# Side-chain swaps in a minibinder against an archaeal aldolase family protein

The target was a class II aldolase/adducin family protein from a Nitrososphaerales archaeon, possibly one domain of it: MRALYLRGLVSSLSDNISARAPESRFFWITPTGLAKYGLKEGNLVKMGTDGRIMKGAHKPSREWRLHMEILKARKDVNAVVHTHNPITIGITMVGKTFKPITAEASAMLRRVKILPFERPGSEELCKMVGKNIVGRNALILRRHGVIGVGSSLNEARAIVEAMEEDAIAQMVMRIFHKGRP

The starting design was a 64-residue minibinder: MSRRRRRRLTDDELDRVVDAAQAELRRAQEELGSDDPSETKRGLFYILQAIIDDGVVEDDDEDD

Predicted complex (target, then binder):
């Protein structure tokens, strides 16, 4: 169950991921349409933190500005993972906090914040993300998805995966115990 | 096992490494006949992580 879930949901083809050499003014991001075609025809897209496309056969992920704003705000971050975590989104439709209940998520996540809805791809969303990633390693974008960051890709990926696993545990707990606040 | 990669690659050197890595991934996928999206994504993760690693190299000779 868990292995099939991780292959199907967290590795969703709509994910977008970026990385940079530490403190570089350039980053590499997954292209738009990666979920449909894979790497066969598309290469990673090199971008400047000024929004310029430097290299790549395809357009960057449509959410590239999210990644840019995070990398600009955080010199210590070298990897950004954005996933659409359906269970996390579902359990955070209301309320102001995400409080992990599993040992792994509790140890890994730092001060996760749920941001109010803004239209995906909008400048408003990207500015809000850039501001709120300071001092945190994860954000929940209400009705949209999640962001995990780290100095390594494994760290950033582990954060978003731990969040969805914890959300599943929370959903199961609510089903079996009913009415948990 | 050495501590880290030697020195930080220049931007042009990193570009060439990334180009070579993507070409190798594409060749491997063609030779195996694989078009599994999970396999493709795994290859991308390795390339993206290598970008980070190649940019994090301190010359310990300078510090010591």
């Amino acid at each position: 169950m868990r292995a099939l879930y991780l292959r199907g949901l967290v590795s969703s083809l709509s994910d977008n991921i970026s990385a940079r050499a530490p403190e570089s003014r350039f980053f590499w991001i997954t292209p738009t349409g990666l979920a449909k075609y894979g790497l066969k025809e598309g290469n990673l897209v090199k971008m400047g933190t000024d929004g310029r496309i430097m290299k790549g056969a395809h357009k960057p992920s449509r959410e590239w500005r999210l990644h840019m704003e995070i990398l600009k705000a955080r010199k210590d971050v070298n990897a950004v993972v954005h996933t659409h975590n359906p269970i996390t989104i579902g359990i955070t439709m209301v309320g102001k906090t995400f409080k992990p209940i599993t040992a792994e998520a509790s140890a890994m996540l730092r001060r996760v914040k749920i941001l109010p809805f803004e239209r995906p791809g909008s400048e408003e969303l990207c500015k809000m993300v850039g501001k709120n990633i300071v001092g945190r390693n994860a954000l929940i974008l209400r009705r949209h998805g999640v962001i995990g960051v780290g100095s390594s890709l494994n760290e950033a990926r582990a954060i978003v995966e731990a969040m969805e696993e914890d959300a599943i545990a929370q959903m199961v707990m609510r089903i079996f115990h009913k009415g948990r606040p | 096992m050495s501590r880290r990669r030697r020195r930080r690659l220049t931007d042009d050197e990193l570009d060439r490494v990334v180009d070579a890595a993507q070409a190798e991934l594409r060749r491997a996928q063609e030779e195996l006949g694989s078009d599994d999206p999970s396999e493709t994504k795994r290859g991308l993760f390795y390339i993206l992580q290598a970008i980070i690693d190649d940019g994090v190299v301190e010359d310990d000779d300078e510090d010591d």

Two binder helices covered the site. Helix 1 ran past target F26, W28 and N43 and formed salt bridges with target K46 and K55. Helix 2 laid hydrophobic side chains against target I17, A19, W28, L34, L44 and L153.

Every structure and binding effect described here was computed, not measured. Each trial applied one or more swaps to the parent, meaning the best design so far, and was compared with it. Swap positions always refer to the binder.

Trial 1. Swapping L to F at position 14, L to M at 44, I to V at 52 and G to P at 55 weakened predicted binding. In the parent, binder L44 touched target L34 and L44, while binder I52 sat among target A19, N78, S152 and L153. Valine may have underfilled that space, but the variant could not be placed reliably, and no swap was isolated.

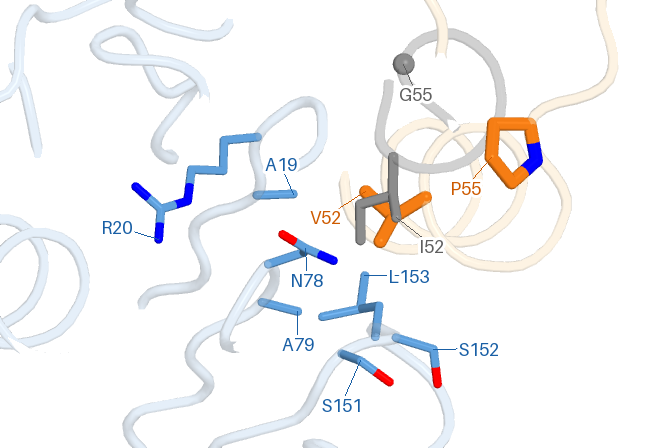
I to V at position 52 and G to P at 55 near target A19, N78 and L153, with old side chains gray, new ones orange and target residues blue. Here and below, any dashes link polar atoms that lie close in one sampled model; the text goes by what most predictions agree on, which may be fewer bonds.

Trial 2. A variant with R to H at position 26, Q to I at 29, K to S at 41 and G to F at 55 scored below the parent. Binder K41 had made a salt bridge with target D15 and a hydrogen bond to the backbone of target S12. Serine could not keep the bridge, although without a trustworthy model of the complex the cause remained open.

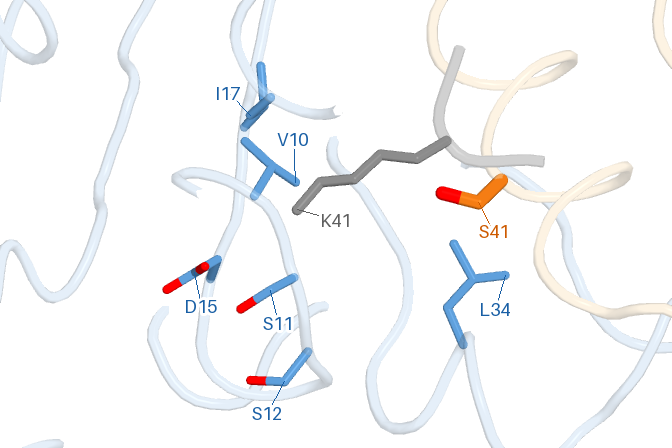
K to S at position 41, with target S12, D15, I17 and L34.

Trial 3. Together, D to T at position 15, L to G at 44, F to Y at 45 and L to F at 48 were predicted to destabilize the complex greatly. These swaps removed the charge paired with target K46 and altered three hydrophobic residues of helix 2. Glycine also tends to loosen helices. Any of this could have mattered, and no dependable binding position emerged.

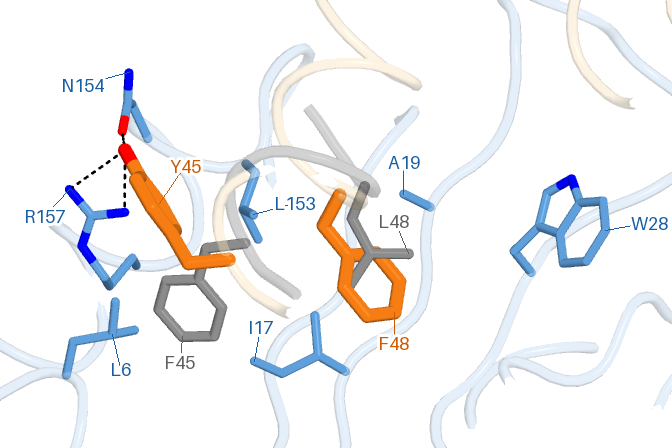
L to F at position 48 and F to Y at 45, with target I17, W28, L153 and R157.

Trial 4. With R to H at position 26 alone, the design was predicted to bind more tightly and became the parent. The arginine, on helix 1, had only grazed target K40 and N43. Histidine lay against target E41 and G42 and hydrogen-bonded to N43 and the G42 backbone. Its compact polar ring probably suited this loop better than a long, flexible chain. The accompanying swaps in trial 2 had evidently masked this benefit.

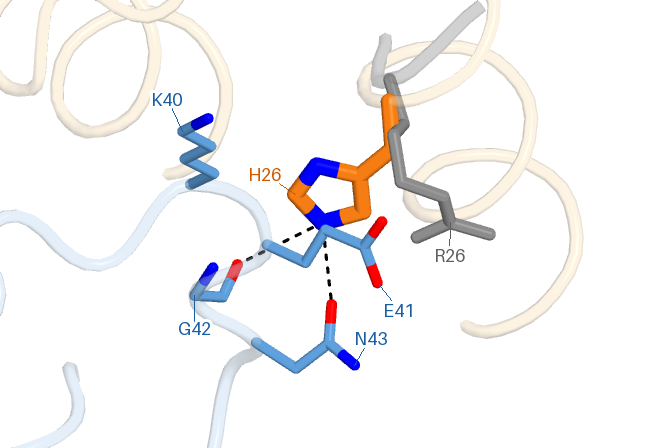
R to H at position 26, beside target K40, E41, G42 and N43.

Trial 5. Predicted binding was much weaker after T to I at position 40 and I to F at 51. Binder T40 had made only glancing contacts, whereas binder I51 had rested on target R20 and W28. A rigid aromatic ring may have been too bulky there, but the variant's placement was uncertain.

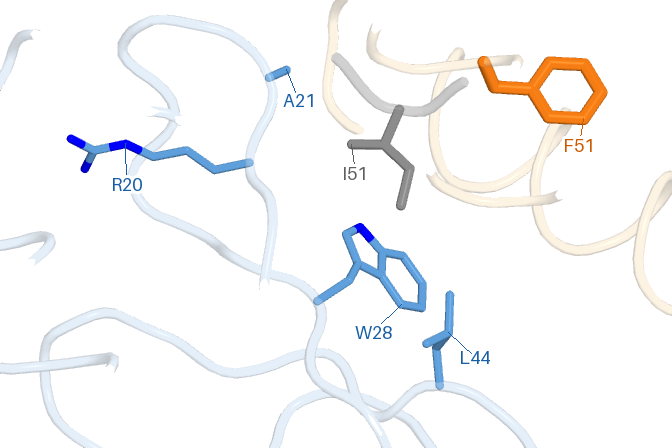
I to F at position 51, laid onto the earlier design's pose, with target R20 and W28.

Trial 6. The pair D to N at position 15 and Q to M at 29 was expected to hurt binding. Binder N15 touched target K55, but its link to target K46 changed from a salt bridge to a hydrogen bond. Binder M29 found no lasting partner, and binder K41 lost contact with target L13. The missing charge was a plausible cause, though not tested alone.

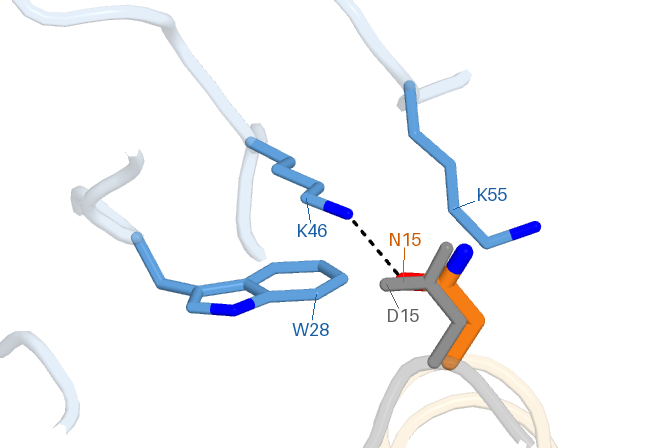
D to N at position 15, with target W28, K46 and K55.

Trial 7. Combining D to M at position 11, D to N at 15, Q to E at 22 and K to R at 41 gave a design that scored far below the parent. Both binder aspartates had paired with target K46, so neutralizing them may have removed an anchor for helix 1. The modelled complex was too uncertain to confirm this.

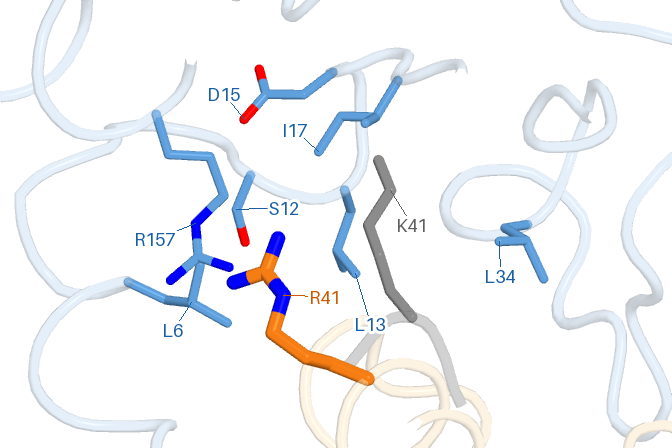
K to R at position 41, laid onto the earlier design's pose, with target S12, L13 and D15.

Trial 8. The single swap L to V at position 48 was predicted to destabilize the complex severely. From helix 2, the leucine had reached target I17, S18, A19, W28 and L44, while the variant had no convincing docked arrangement. Valine is also hydrophobic, but it is shorter and less comfortable in a helix, so reach and shape probably mattered.

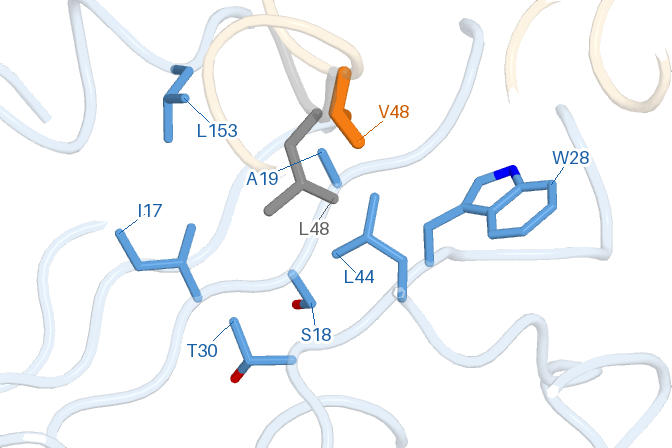
L to V at position 48, among target I17, S18, A19, W28 and L44.

Trial 9. With R to P at position 8, D to R at 19, Q to M at 22 and R to A at 42, the design was predicted to bind far more weakly. Binder R8 and D19 had formed salt bridges with target E23 and K55, respectively. Arginine at 19 may have repelled that lysine, but no reliable structure was available to check.

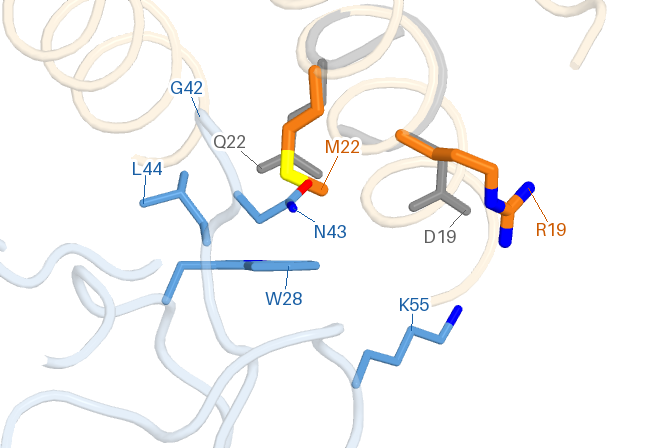
Q to M at position 22 and D to R at 19, with target N43, L44 and K55.

Trial 10. Changing L to V at position 14 made predicted binding weaker. The valine settled against target W28, which leucine had only brushed. However, binder D11 lost its salt bridge to target K46 while gaining a hydrogen bond to target S24, and binder I51 shifted from target R20 to A19. These indirect changes may have outweighed the local gain.

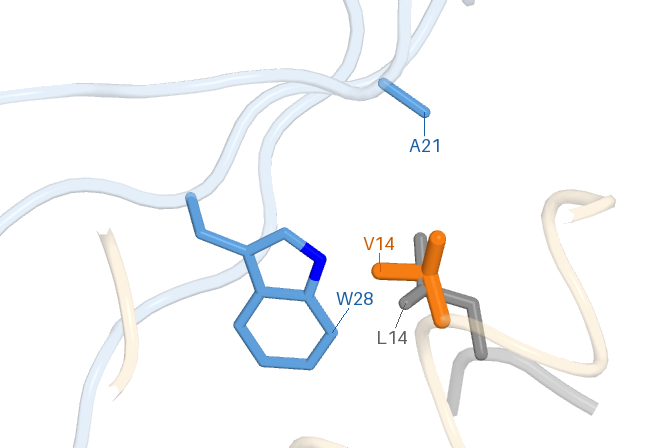
L to V at position 14, with target A21 and W28.

Trial 11. The swaps D to E at position 11 and S to R at 38 were predicted to stabilize the complex, and both were carried forward. Binder E11 kept the contact with target F26 and the bridge to K46, and added a hydrogen bond to target S24. Glutamate's extra length may have let it hold both polar partners. Binder R38, like the serine, only skimmed target L13, but neither swap was tested separately.

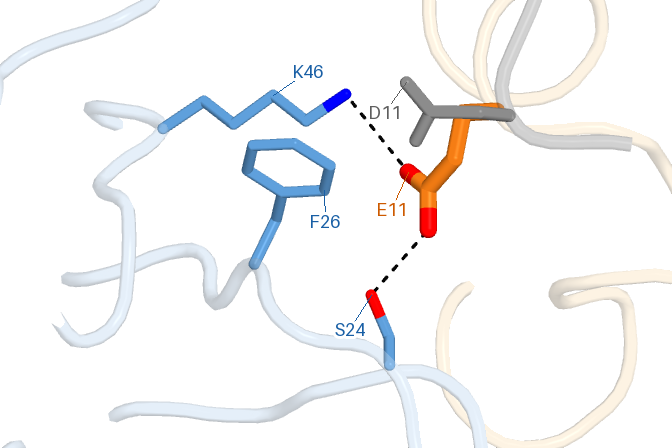
D to E at position 11, with target S24, F26 and K46.

Trial 12. Predicted binding was stronger with K to M at position 41, which joined the parent. The lysine's salt bridge to target D15 and hydrogen bond to target S12 disappeared. Methionine instead nestled against target T30 and L34, and its backbone hydrogen-bonded to target Y5. Burying a charge costs favorable interactions with water, which may explain why a flexible nonpolar chain did better here.

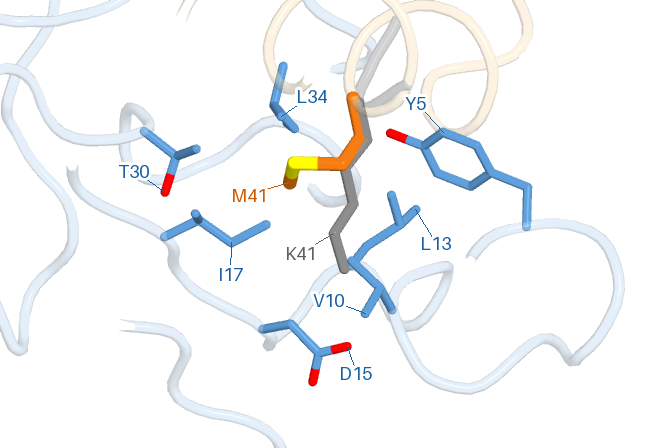
K to M at position 41, with target Y5, D15, T30 and L34.

Trial 13. On its own, Q to M at position 22 scored below the parent. Methionine touched target G42, N43 and L44 but could not replace glutamine's hydrogen bond to the L44 backbone. Binder P37 and R38 also lost contact with target L13. The polar bond appeared to be worth more than the added packing.

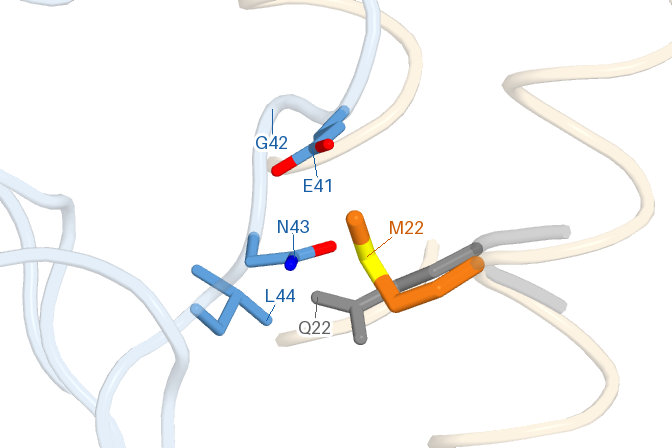
Q to M at position 22, with target E41, G42, N43 and L44.

Trial 14. A design carrying Q to L at position 29, T to I at 40, D to N at 54 and G to S at 55 was predicted to bind more tightly and became the parent. Binder L29 gained contact with target L39. Binder I40 kept threonine's contact with target L34 and added G38, L39 and G42, plausibly extending the hydrophobic interface. Binder N54 met target A21, while binder S55 had no persistent contact. Credit could not be divided, but the result cast suspicion on binder F51 rather than I40 in trial 5.

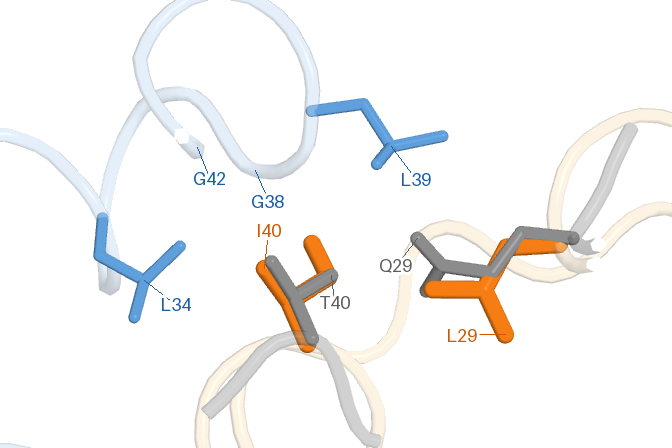
T to I at position 40 and Q to L at 29, with target L34, G38, L39 and G42.

Trial 15. Swapping D to M at position 35 was expected to hurt binding badly. This loop aspartate had touched target G38 and hydrogen-bonded to the backbone of target L39, whereas methionine held no stable contact. Binder H26 also lost its hydrogen bonds to target G42 and N43, suggesting that the aspartate helped align the binder along this target loop.

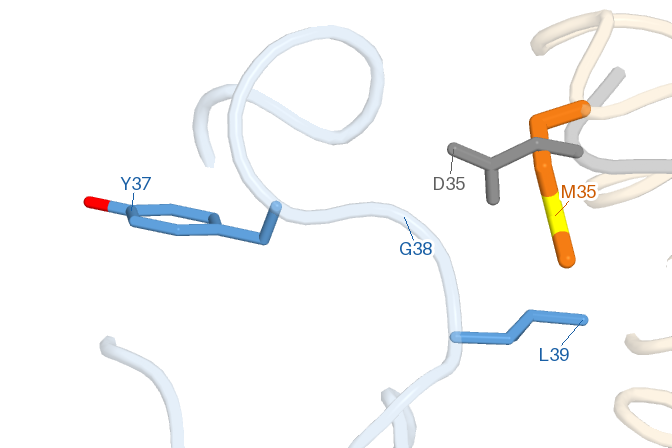
D to M at position 35, with target Y37, G38 and L39.

Trial 16. Pairing Q to M at position 22 with E to D at 39 weakened predicted binding. Neither side chain at 39 engaged the target steadily. Binder M22 again lacked the hydrogen bond to target L44, and binder D35 lost its hold on target G38 and L39. As in trial 13, losing the glutamine was the likely cause.

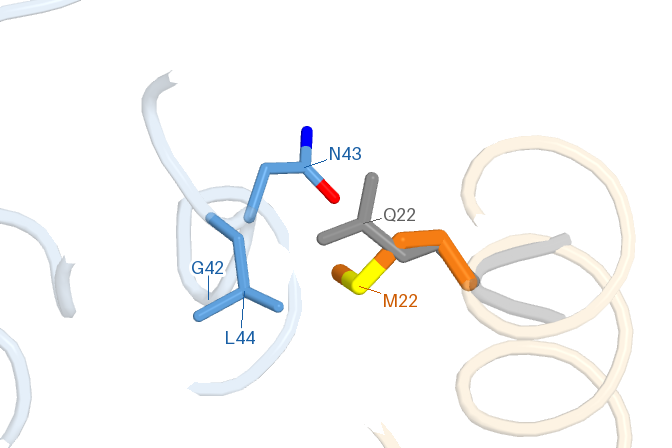
Q to M at position 22, with target G42, N43 and L44.

The best design came from trial 14, retained the swaps of trials 4, 11 and 12, and scored far above the start, with a confidently predicted interface: MSRRRRRRLTEDELDRVVDAAQAELHRALEELGSDDPREIMRGLFYILQAIIDNSVVEDDDEDD

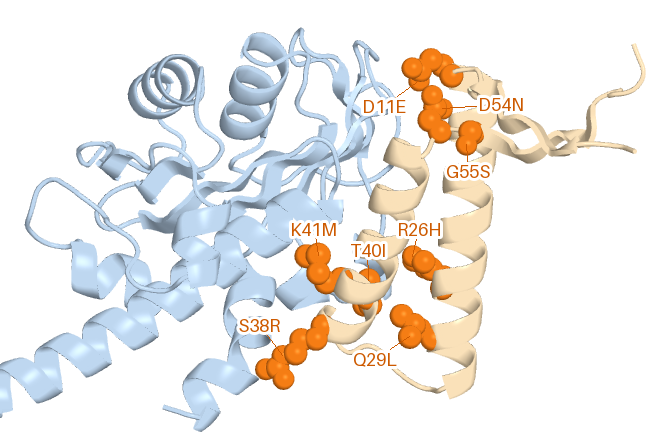
The final complex, with the target pale blue, the binder pale orange and side chains that differ from the start as orange spheres.

Against this target, the predictions favored a hydrophobic face on helix 2. Binder L48 sat at its center, with F45, I51 and I52 helping to cover target I17, A19, W28 and L153. Nonpolar binder M41 was preferred to lysine beside target T30 and L34. Binder L29 and I40 near target L39 were favored as part of a group of swaps.

Around that face, the predictions favored well-placed polar groups: acids at binder positions 11, 15 and 19 facing target K46 and K55, and binder Q22, H26 and D35 hydrogen-bonding to the target backbone from L39 to L44. They disfavored valine in place of binder L48 or L14 and methionine in place of binder Q22 or D35. Less certainly, because those swaps came in groups, they also argued against removing the helix 1 acids or placing an aromatic ring at position 51.